Client: The target is the RshA repeat element core protein from Enterobacteriaceae: MGRLIQETAPDGDITRYRYDNPHSDLPCATEDATGSRKTMTWSRYGQLLSFTDCSGYVTRYDHDRFGQMTAVHREEGLSQYRAYDSRGQLIAVKDTQGQ

The starting binder is a nanobody: EVQLVESGGGVVQPGGSLRLSCAASGFTISNYIMYWYRQAAGIERELIASIFTRSSTFYVDSVKGRFTISRDNSENTMYLQMNSLRAEDTGLYYCAAFDLGDPPNGIEYWGQGTLVTVSS

The two are predicted to dock like this:
Amino acid sequence: MGRLIQETAPDGDITRYRYDNPHSDLPCATEDATGSRKTMTWSRYGQLLSFTDCSGYVTRYDHDRFGQMTAVHREEGLSQYRAYDSRGQLIAVKDTQGQ
Amino acid sequence: EVQLVESGGGVVQPGGSLRLSCAASGFTISNYIMYWYRQAAGIERELIASIFTRSSTFYVDSVKGRFTISRDNSENTMYLQMNSLRAEDTGLYYCAAFDLGDPPNGIEYWGQGTLVTVSS
Repeated sequence: MGRLIQETAPDGDITRYRYDNPHSDLPCATEDATGSRKTMTWSRYGQLLSFTDCSGYVTRYDHDRFGQMTAVHREEGLSQYRAYDSRGQLIAVKDTQGQ
Repeated sequence: EVQLVESGGGVVQPGGSLRLSCAASGFTISNYIMYWYRQAAGIERELIASIFTRSSTFYVDSVKGRFTISRDNSENTMYLQMNSLRAEDTGLYYCAAFDLGDPPNGIEYWGQGTLVTVSS
């Protein structure tokens, strides 16, 4: 069981944090005061690899070797791809509809 | 207008220290994972540190024990304390913010960078 850390938002809403790896300071889950839960997984370098919202929908993230996010994969084949220049600036975004 | 503005860069001798700041405007950093990247001349930028909460942090091996990332949500500012600086730490240091929305859409904001030069 990981440790639980609580935060109070500016509007007074409480968020709790869950951890499932005693060797990691990055949370595996957050919960609001009603128990609504989002989960996440992380690379060994601290980059977000996946996110599951409170309805169970999963988003996955691809990164280049420099940590820049190159793709966002949503369910039902919906994906967004990103290209960067040599200075790391985002120069193109393309989804599965060619946008 | 949304901005991240880095400051605190400069010229320092090896073994010295610098403290970088990343001030955000137009959004509150409390709902973001914050990152420091650096870019040496002629190479692509690399992630060096991240902070999810004040106690949830990550560092690449080359900076562990020398650099400390922190955030002050009341000042809407993230910091990087850099100690025991080496010549290989020379580069342009960028802060970035990753939206923790539902679902997160990836890193959305980047600063302009602040130059750190470590020279003998």

Where does it sit?

Consultant: It lies across target strands bearing Y17, W42 and F51, and loops including D25 to P27, Y45 to L48 and R65 to M69. Numbering is sequential along each chain, with no antibody scheme. Every structure and outcome here is computed rather than measured.

Client: The starting design is our baseline. One variant has T to A at position 53, S to F at 55, F to A at 98 and N to F at 105. Binder F98 rests against target L48 and M69, and N105's backbone hydrogen-bonds to target R82. True or false: predicted binding stays about equal?

Consultant: False; it is predicted to bind worse, with no reliable placement. Removing the ring at 98 may leave a hydrophobic gap, but that mutation isn't tested alone.

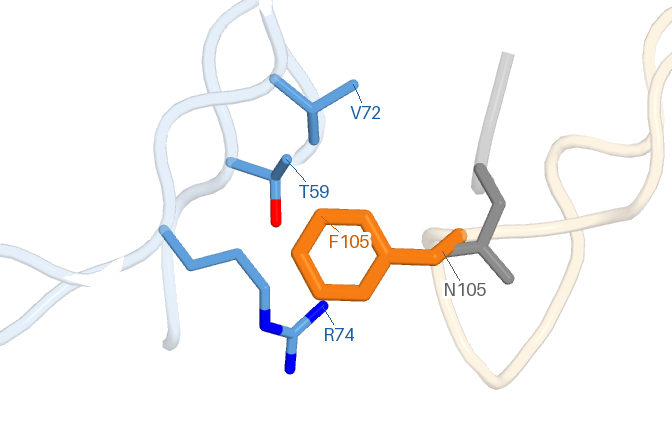
N to F at 105, overlaid on the baseline pose near target T59, V72 and R74, with the old side chain gray, the new orange and target residues blue. In every panel, a dashed line is a polar contact in that particular model; the text goes by what most predictions agree on, which may be fewer bonds.

Client: Take Y to F at position 35 and S to I at 56. Binder Y35 grazes target G46 to L48, while S56 hydrogen-bonds to target D25's backbone. Does this undermine the baseline?

Consultant: No, it keeps pace in the predictions, though it isn't carried forward. The binder shifts, F35 has no steady contact, and I56 meets target L4, Y17 and P27. That nonpolar contact may offset the lost bond.

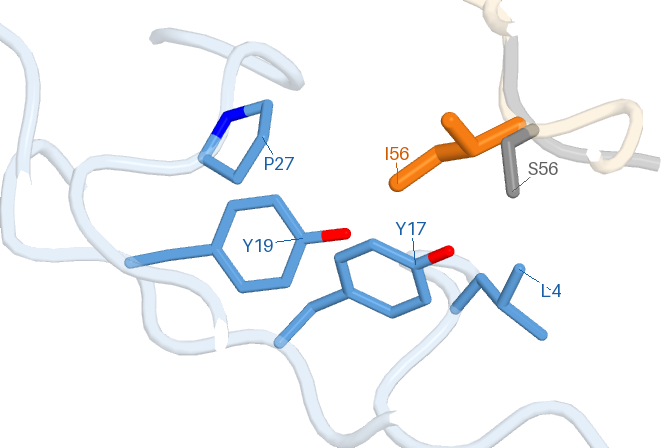
S to I at 56 near target L4, Y17 and P27, with the baseline overlaid on the new pose.

Client: How do Y to D at position 35 and F to S at 58 look? Binder F58 lies against target R44, Y45 and G46.

Consultant: Poor; predicted binding deteriorates. No dependable pose emerges, so I can only suspect that losing both rings leaves that target loop poorly covered.

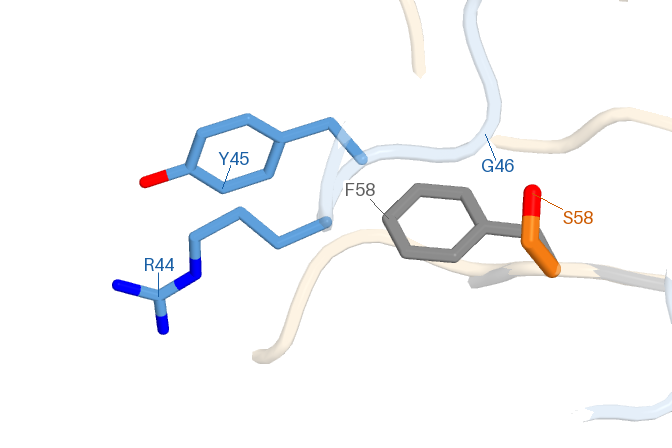
F to S at 58, overlaid on the baseline pose near target R44, Y45 and G46.

Client: Next are S to K at position 56, T to N at 57, F to L at 98 and G to H at 106. Binder T57 brushes target D25, and G106 brushes target M69 and R82. Is it true that predicted binding matches the baseline?

Consultant: No, it is predicted to be weaker, and the placement is uncertain. Disturbing the existing contacts at 56 and 98 could contribute.

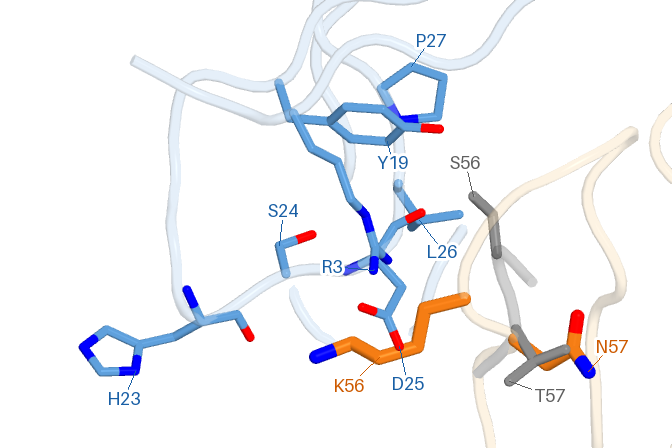
S to K at 56 and T to N at 57, overlaid on the baseline pose near target D25 and L26.

Client: Do F to V at position 52 and T to R at 53 undermine the baseline? Binder F52 contacts target Y17, L26, P27 and W42; T53 skims target E7 and Y17.

Consultant: No, modelled binding keeps pace, and the baseline stays. Binder V52 retains only target L26, but R53 forms a salt bridge with target E7 and a hydrogen bond to Y17. These polar gains plausibly compensate for the missing ring.

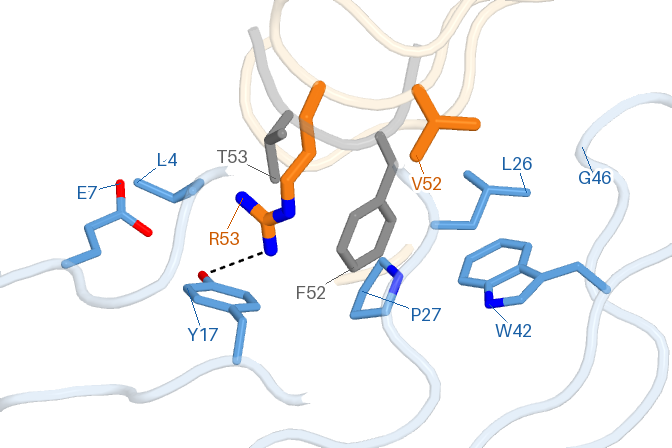
F to V at 52 and T to R at 53, near target E7, Y17, L26 and W42.

Client: How about Y to R at position 35, G to D at 101, P to H at 104 and I to Y at 107? In the binder's CDR3 loop, G101 has no steady partner, P104 touches target F51, and I107 grazes target R82.

Consultant: Poor; computed binding declines. Without a trustworthy pose, the contacts can't explain why.

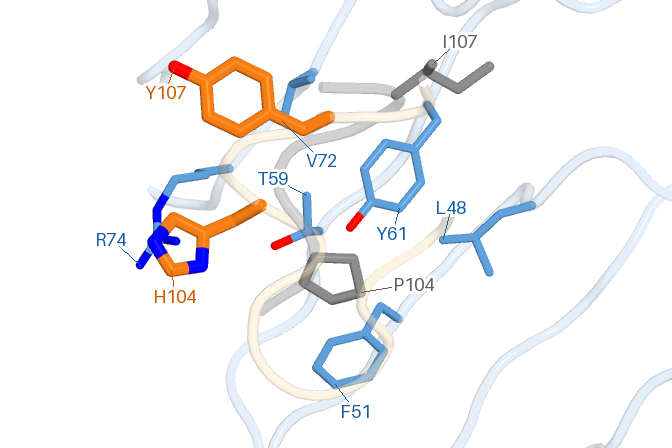
P to H at 104 and I to Y at 107, near target F51, Y61 and R74.

Client: Consider Y to N at position 35, S to H at 56, P to L at 104 and N to Q at 105. The old residues' target partners include D25, F51 and R82. True or false: predicted binding is about equal?

Consultant: False; it is predicted to be worse, with no clear placement. Histidine may fit poorly where the small serine bonds, but any of these mutations could be responsible.

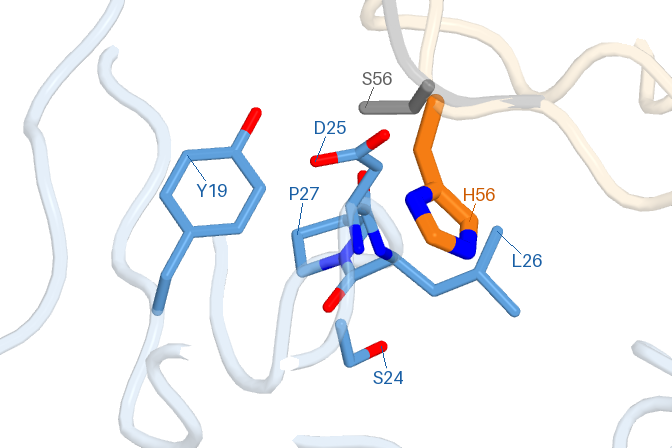
S to H at 56, overlaid on the baseline pose near target Y19, D25 and L26.

Client: Now take T to S at position 28, F to N at 58, P to A at 103 and P to Y at 104. Binder T28 has no steady contact, F58 covers target R44 to G46, and both prolines touch target F51. Does this undermine the baseline?

Consultant: No, it builds on it: predicted binding improves, and this becomes the baseline. Binder N58 hydrogen-bonds to target S24 and the backbone of Y45, and touches target L26. Binder A103 keeps target F51 while its backbone bonds to target Y61. Binder Y104 lies against target R74 and bonds to it through its own backbone. Position 28 still has no steady partner.

A small amide probably suits the polar groups on those target loops, and removing the rigid prolines may let CDR3 align its backbone for bonding. The mutations arrive together, so none earns sole credit.

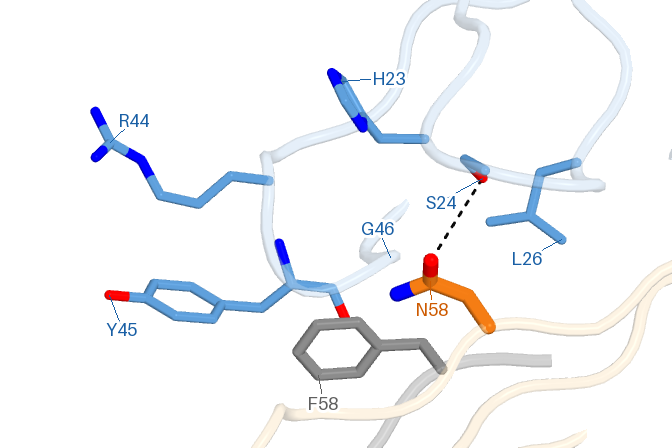
F to N at 58, near target S24, L26 and Y45.

Client: How do F to L at position 52, S to F at 56, T to W at 57 and A to Q at 103 look? Binder F52 now contacts target Y17, P27, T30, M40 and W42, and S56 bonds to target Y19 and D25.

Consultant: Very poor; predicted binding falls sharply, with no reliable pose. Phenylalanine can't supply serine's hydroxyl, and shrinking residue 52 may go uncompensated here.

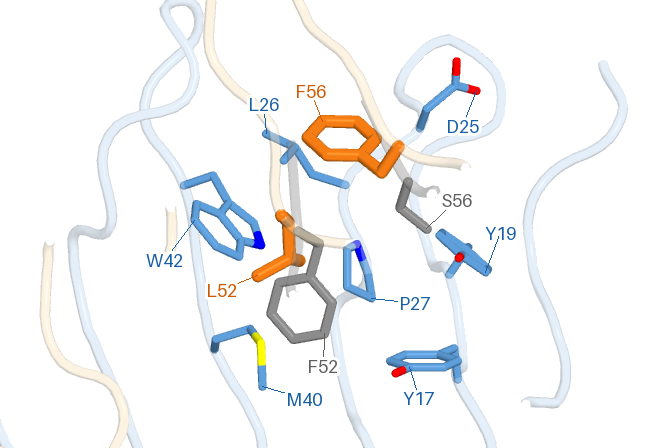
F to L at 52 and S to F at 56, near target Y17, Y19, P27 and W42.

Client: Try Y to E at position 104 and N to D at 105, where the binder's backbone bonds to target R74 and R82. True or false: predicted binding holds level?

Consultant: False; it is predicted to be far worse, and no pose is convincing. Acids near arginines sound attractive, but they may not repay the loss of tyrosine's packing and the cost of shedding water.

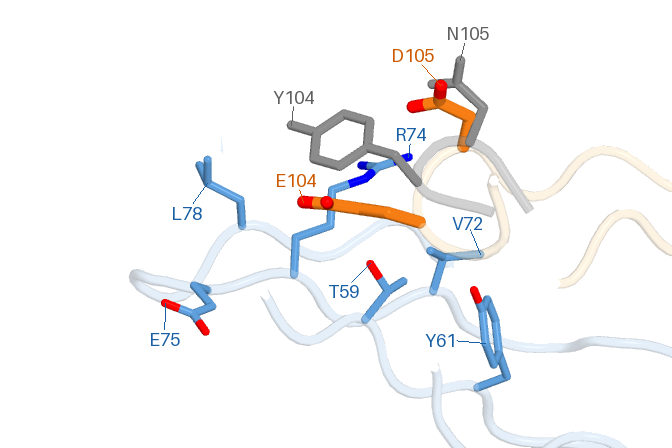
Y to E at 104 and N to D at 105, overlaid on the baseline pose near target Y61 and R74.

Client: Do Y to S at position 35, R to H at 54, F to Y at 98 and Y to D at 104 undermine the baseline? Binder R54 forms a salt bridge with target E7, and F98 contacts target L48, Y61 and M69.

Consultant: Yes, severely, in the predictions. The placement is unresolved; possible costs include losing that bridge, losing the ring at 104 and pushing a hydroxyl into a hydrophobic patch.

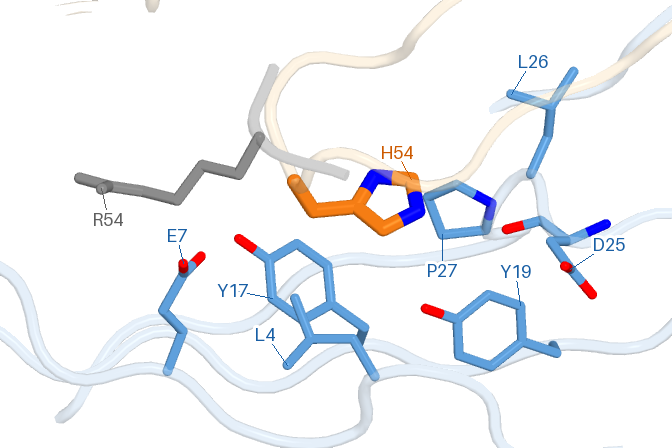
R to H at 54, overlaid on the baseline pose near target E7 and Y17.

Client: How about Y to N at position 35, R to Y at 54, G to I at 106 and E to V at 108? Binder G106's backbone now bonds to target R82, and E108 skims target G67 to M69.

Consultant: Very poor; modelled binding drops steeply, without a dependable pose. Branched isoleucine might prevent a backbone shape that glycine allows, though the other mutations cloud that reading.

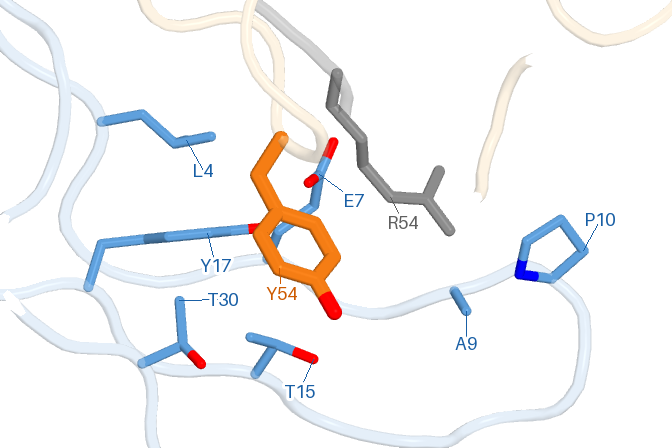
R to Y at 54, overlaid on the baseline pose near target E7 and Y17.

Client: Take S to T at position 56 and N to T at 58. Binder S56 bonds to target Y19 and D25, and N58 to target S24 and Y45. True or false: predicted binding is about equal?

Consultant: False; it is predicted to weaken. The binder shifts, T56 only brushes target H23 to D25, and T58 touches target Y45 without bonding. Threonine is polar too, so the lost hydrogen bonds suggest that shape and reach matter here.

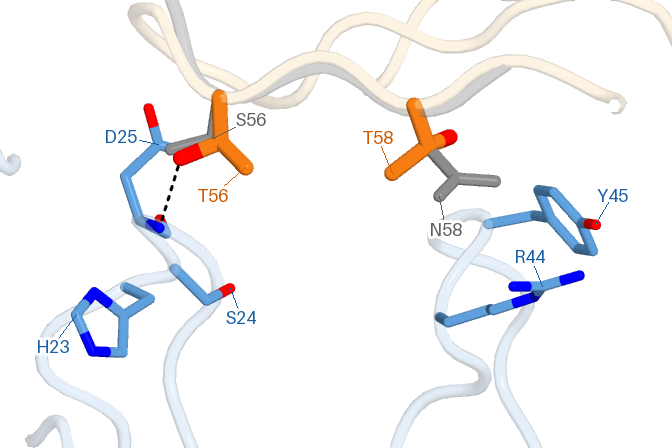
S to T at 56 and N to T at 58 near target S24, D25 and Y45, with the baseline overlaid on the new pose.

Client: Do Y to F at position 32 and T to S at 53 undermine the baseline? Binder Y32 has no steady contact, and T53 just grazes target Y17.

Consultant: No, they build on it; predicted binding improves, and both join the baseline. Binder F32 has no steady partner either, and S53 only skims target L4 and Y17. These contacts don't explain the gain.

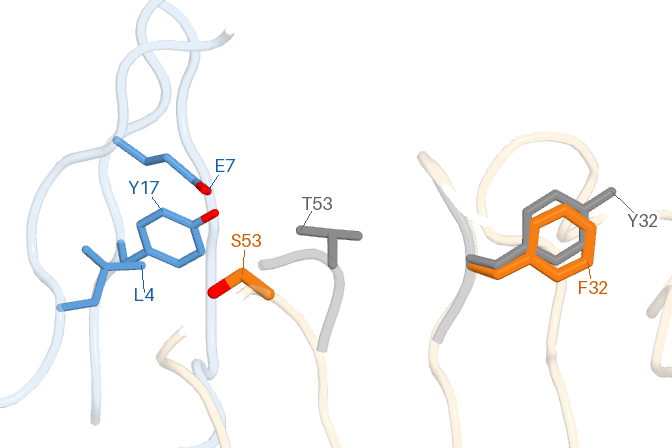
T to S at 53 and Y to F at 32, with target L4, E7 and Y17.

Client: How do S to D at position 53, N to L at 58, A to P at 103 and Y to R at 104 look? Binder N58, A103 and Y104 bond to target Y45, Y61 and R74, respectively.

Consultant: Very poor; predicted binding deteriorates greatly. Binder D53 sits near target E7 and binder R104 near target R74, so like charges probably repel. Binder L58 keeps touching target Y45 but loses the hydrogen bond. Binder P103 preserves alanine's contacts, so proline there doesn't itself prevent the bond to target Y61.

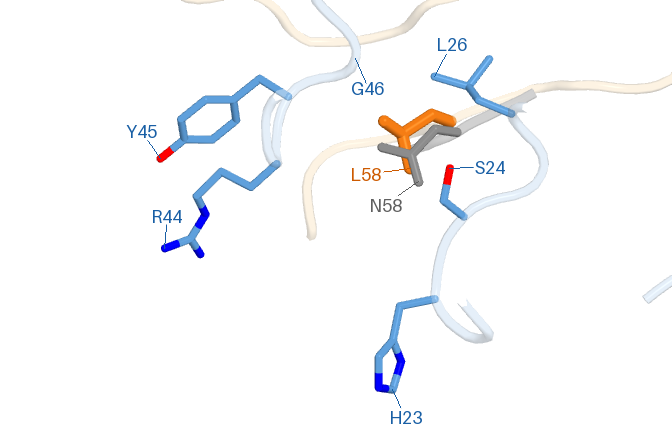
N to L at 58, near target S24, L26 and Y45.

Client: Consider S to N at position 50, F to I at 52, R to E at 54 and S to R at 56. Binder S50 bonds to target G46's backbone, F52 covers the patch around target W42, R54 now lacks a steady partner, and S56 bonds to target Y19. True or false: predicted binding is comparable?

Consultant: False; it is predicted to be far worse. Binder N50 makes only glancing contact, and I52 keeps just target P27. Binder R56 gains a salt bridge with target E7, apparently too little to replace the lost packing and hydrogen bonds.

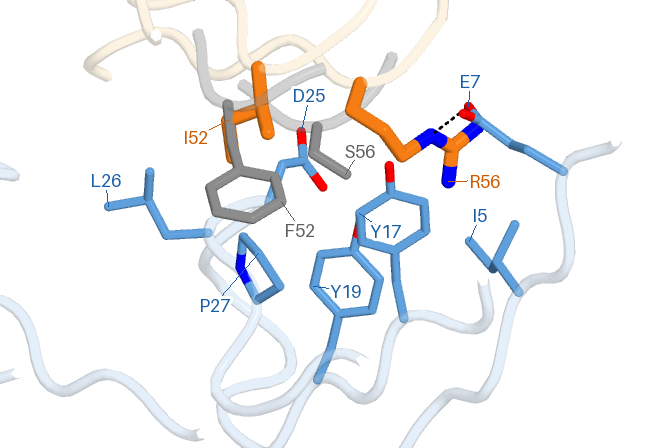
F to I at 52 and S to R at 56, near target E7, Y17, Y19 and P27.

Client: Do N to L at position 58, A to L at 103, Y to R at 104 and E to Q at 108 undermine the baseline? The first three hold target Y45, Y61 and R74, while binder E108 brushes target G67 and M69.

Consultant: Yes, predicted binding is far weaker. Binder R104 forms a salt bridge with target D53 and keeps its backbone bond, L103 retains alanine's contacts, and Q108 touches only lightly. Repulsion therefore seems an incomplete explanation for the two arginine-104 variants. Both lose N58's hydrogen bond and Y104's ring, which are likelier shared causes.

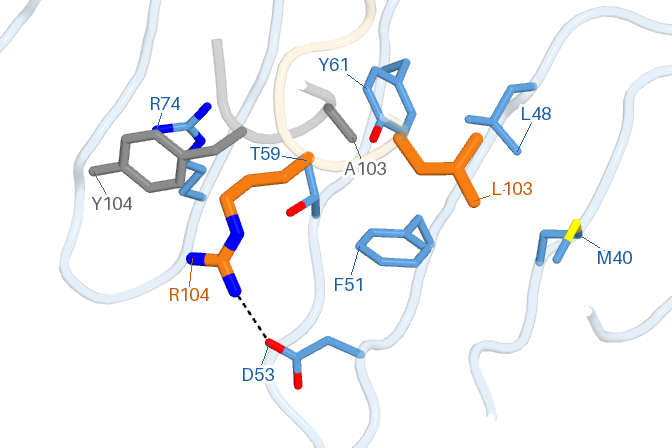
Y to R at 104 and A to L at 103, near target F51, D53, Y61 and R74.

Client: Which design comes out best overall?

Consultant: The current baseline, carrying T to S at position 28, Y to F at 32, T to S at 53, F to N at 58, P to A at 103 and P to Y at 104. It is predicted to bind far better than the start, with moderate confidence in the interface.

Its sequence is: EVQLVESGGGVVQPGGSLRLSCAASGFSISNFIMYWYRQAAGIERELIASIFSRSSTNYVDSVKGRFTISRDNSENTMYLQMNSLRAEDTGLYYCAAFDLGDAYNGIEYWGQGTLVTVSS

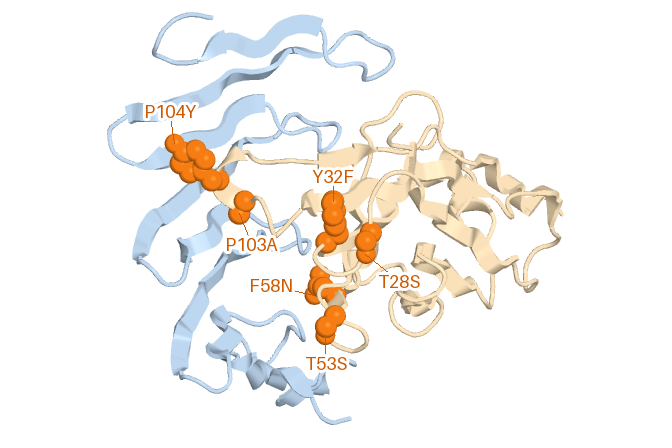
The whole final complex, with the target pale blue, the binder pale orange and side chains that differ from the start as orange spheres.

Client: So what does this target want from a binder?

Consultant: The predictions favor aromatic rings on its hydrophobic patches: binder F52 against target Y17, P27, M40 and W42, and binder F98 against target L48, Y61 and M69. Along the target's loops, they favor small hydrogen-bonding side chains, binder S50, S56 and N58, with Y35 bonding to target L48's backbone. In CDR3, they favor A103, Y104, N105 and G106, whose backbone bonds to target Y61, R74 and R82, with the tyrosine lying against R74.

They disfavor charged residues at binder position 104, leucine or threonine at 58, an acid near target E7, and shrinking 52 or 98 without compensation. A new salt bridge alone is no assurance of better predicted binding. Since every variant combines mutations, these preferences for individual positions remain inferences.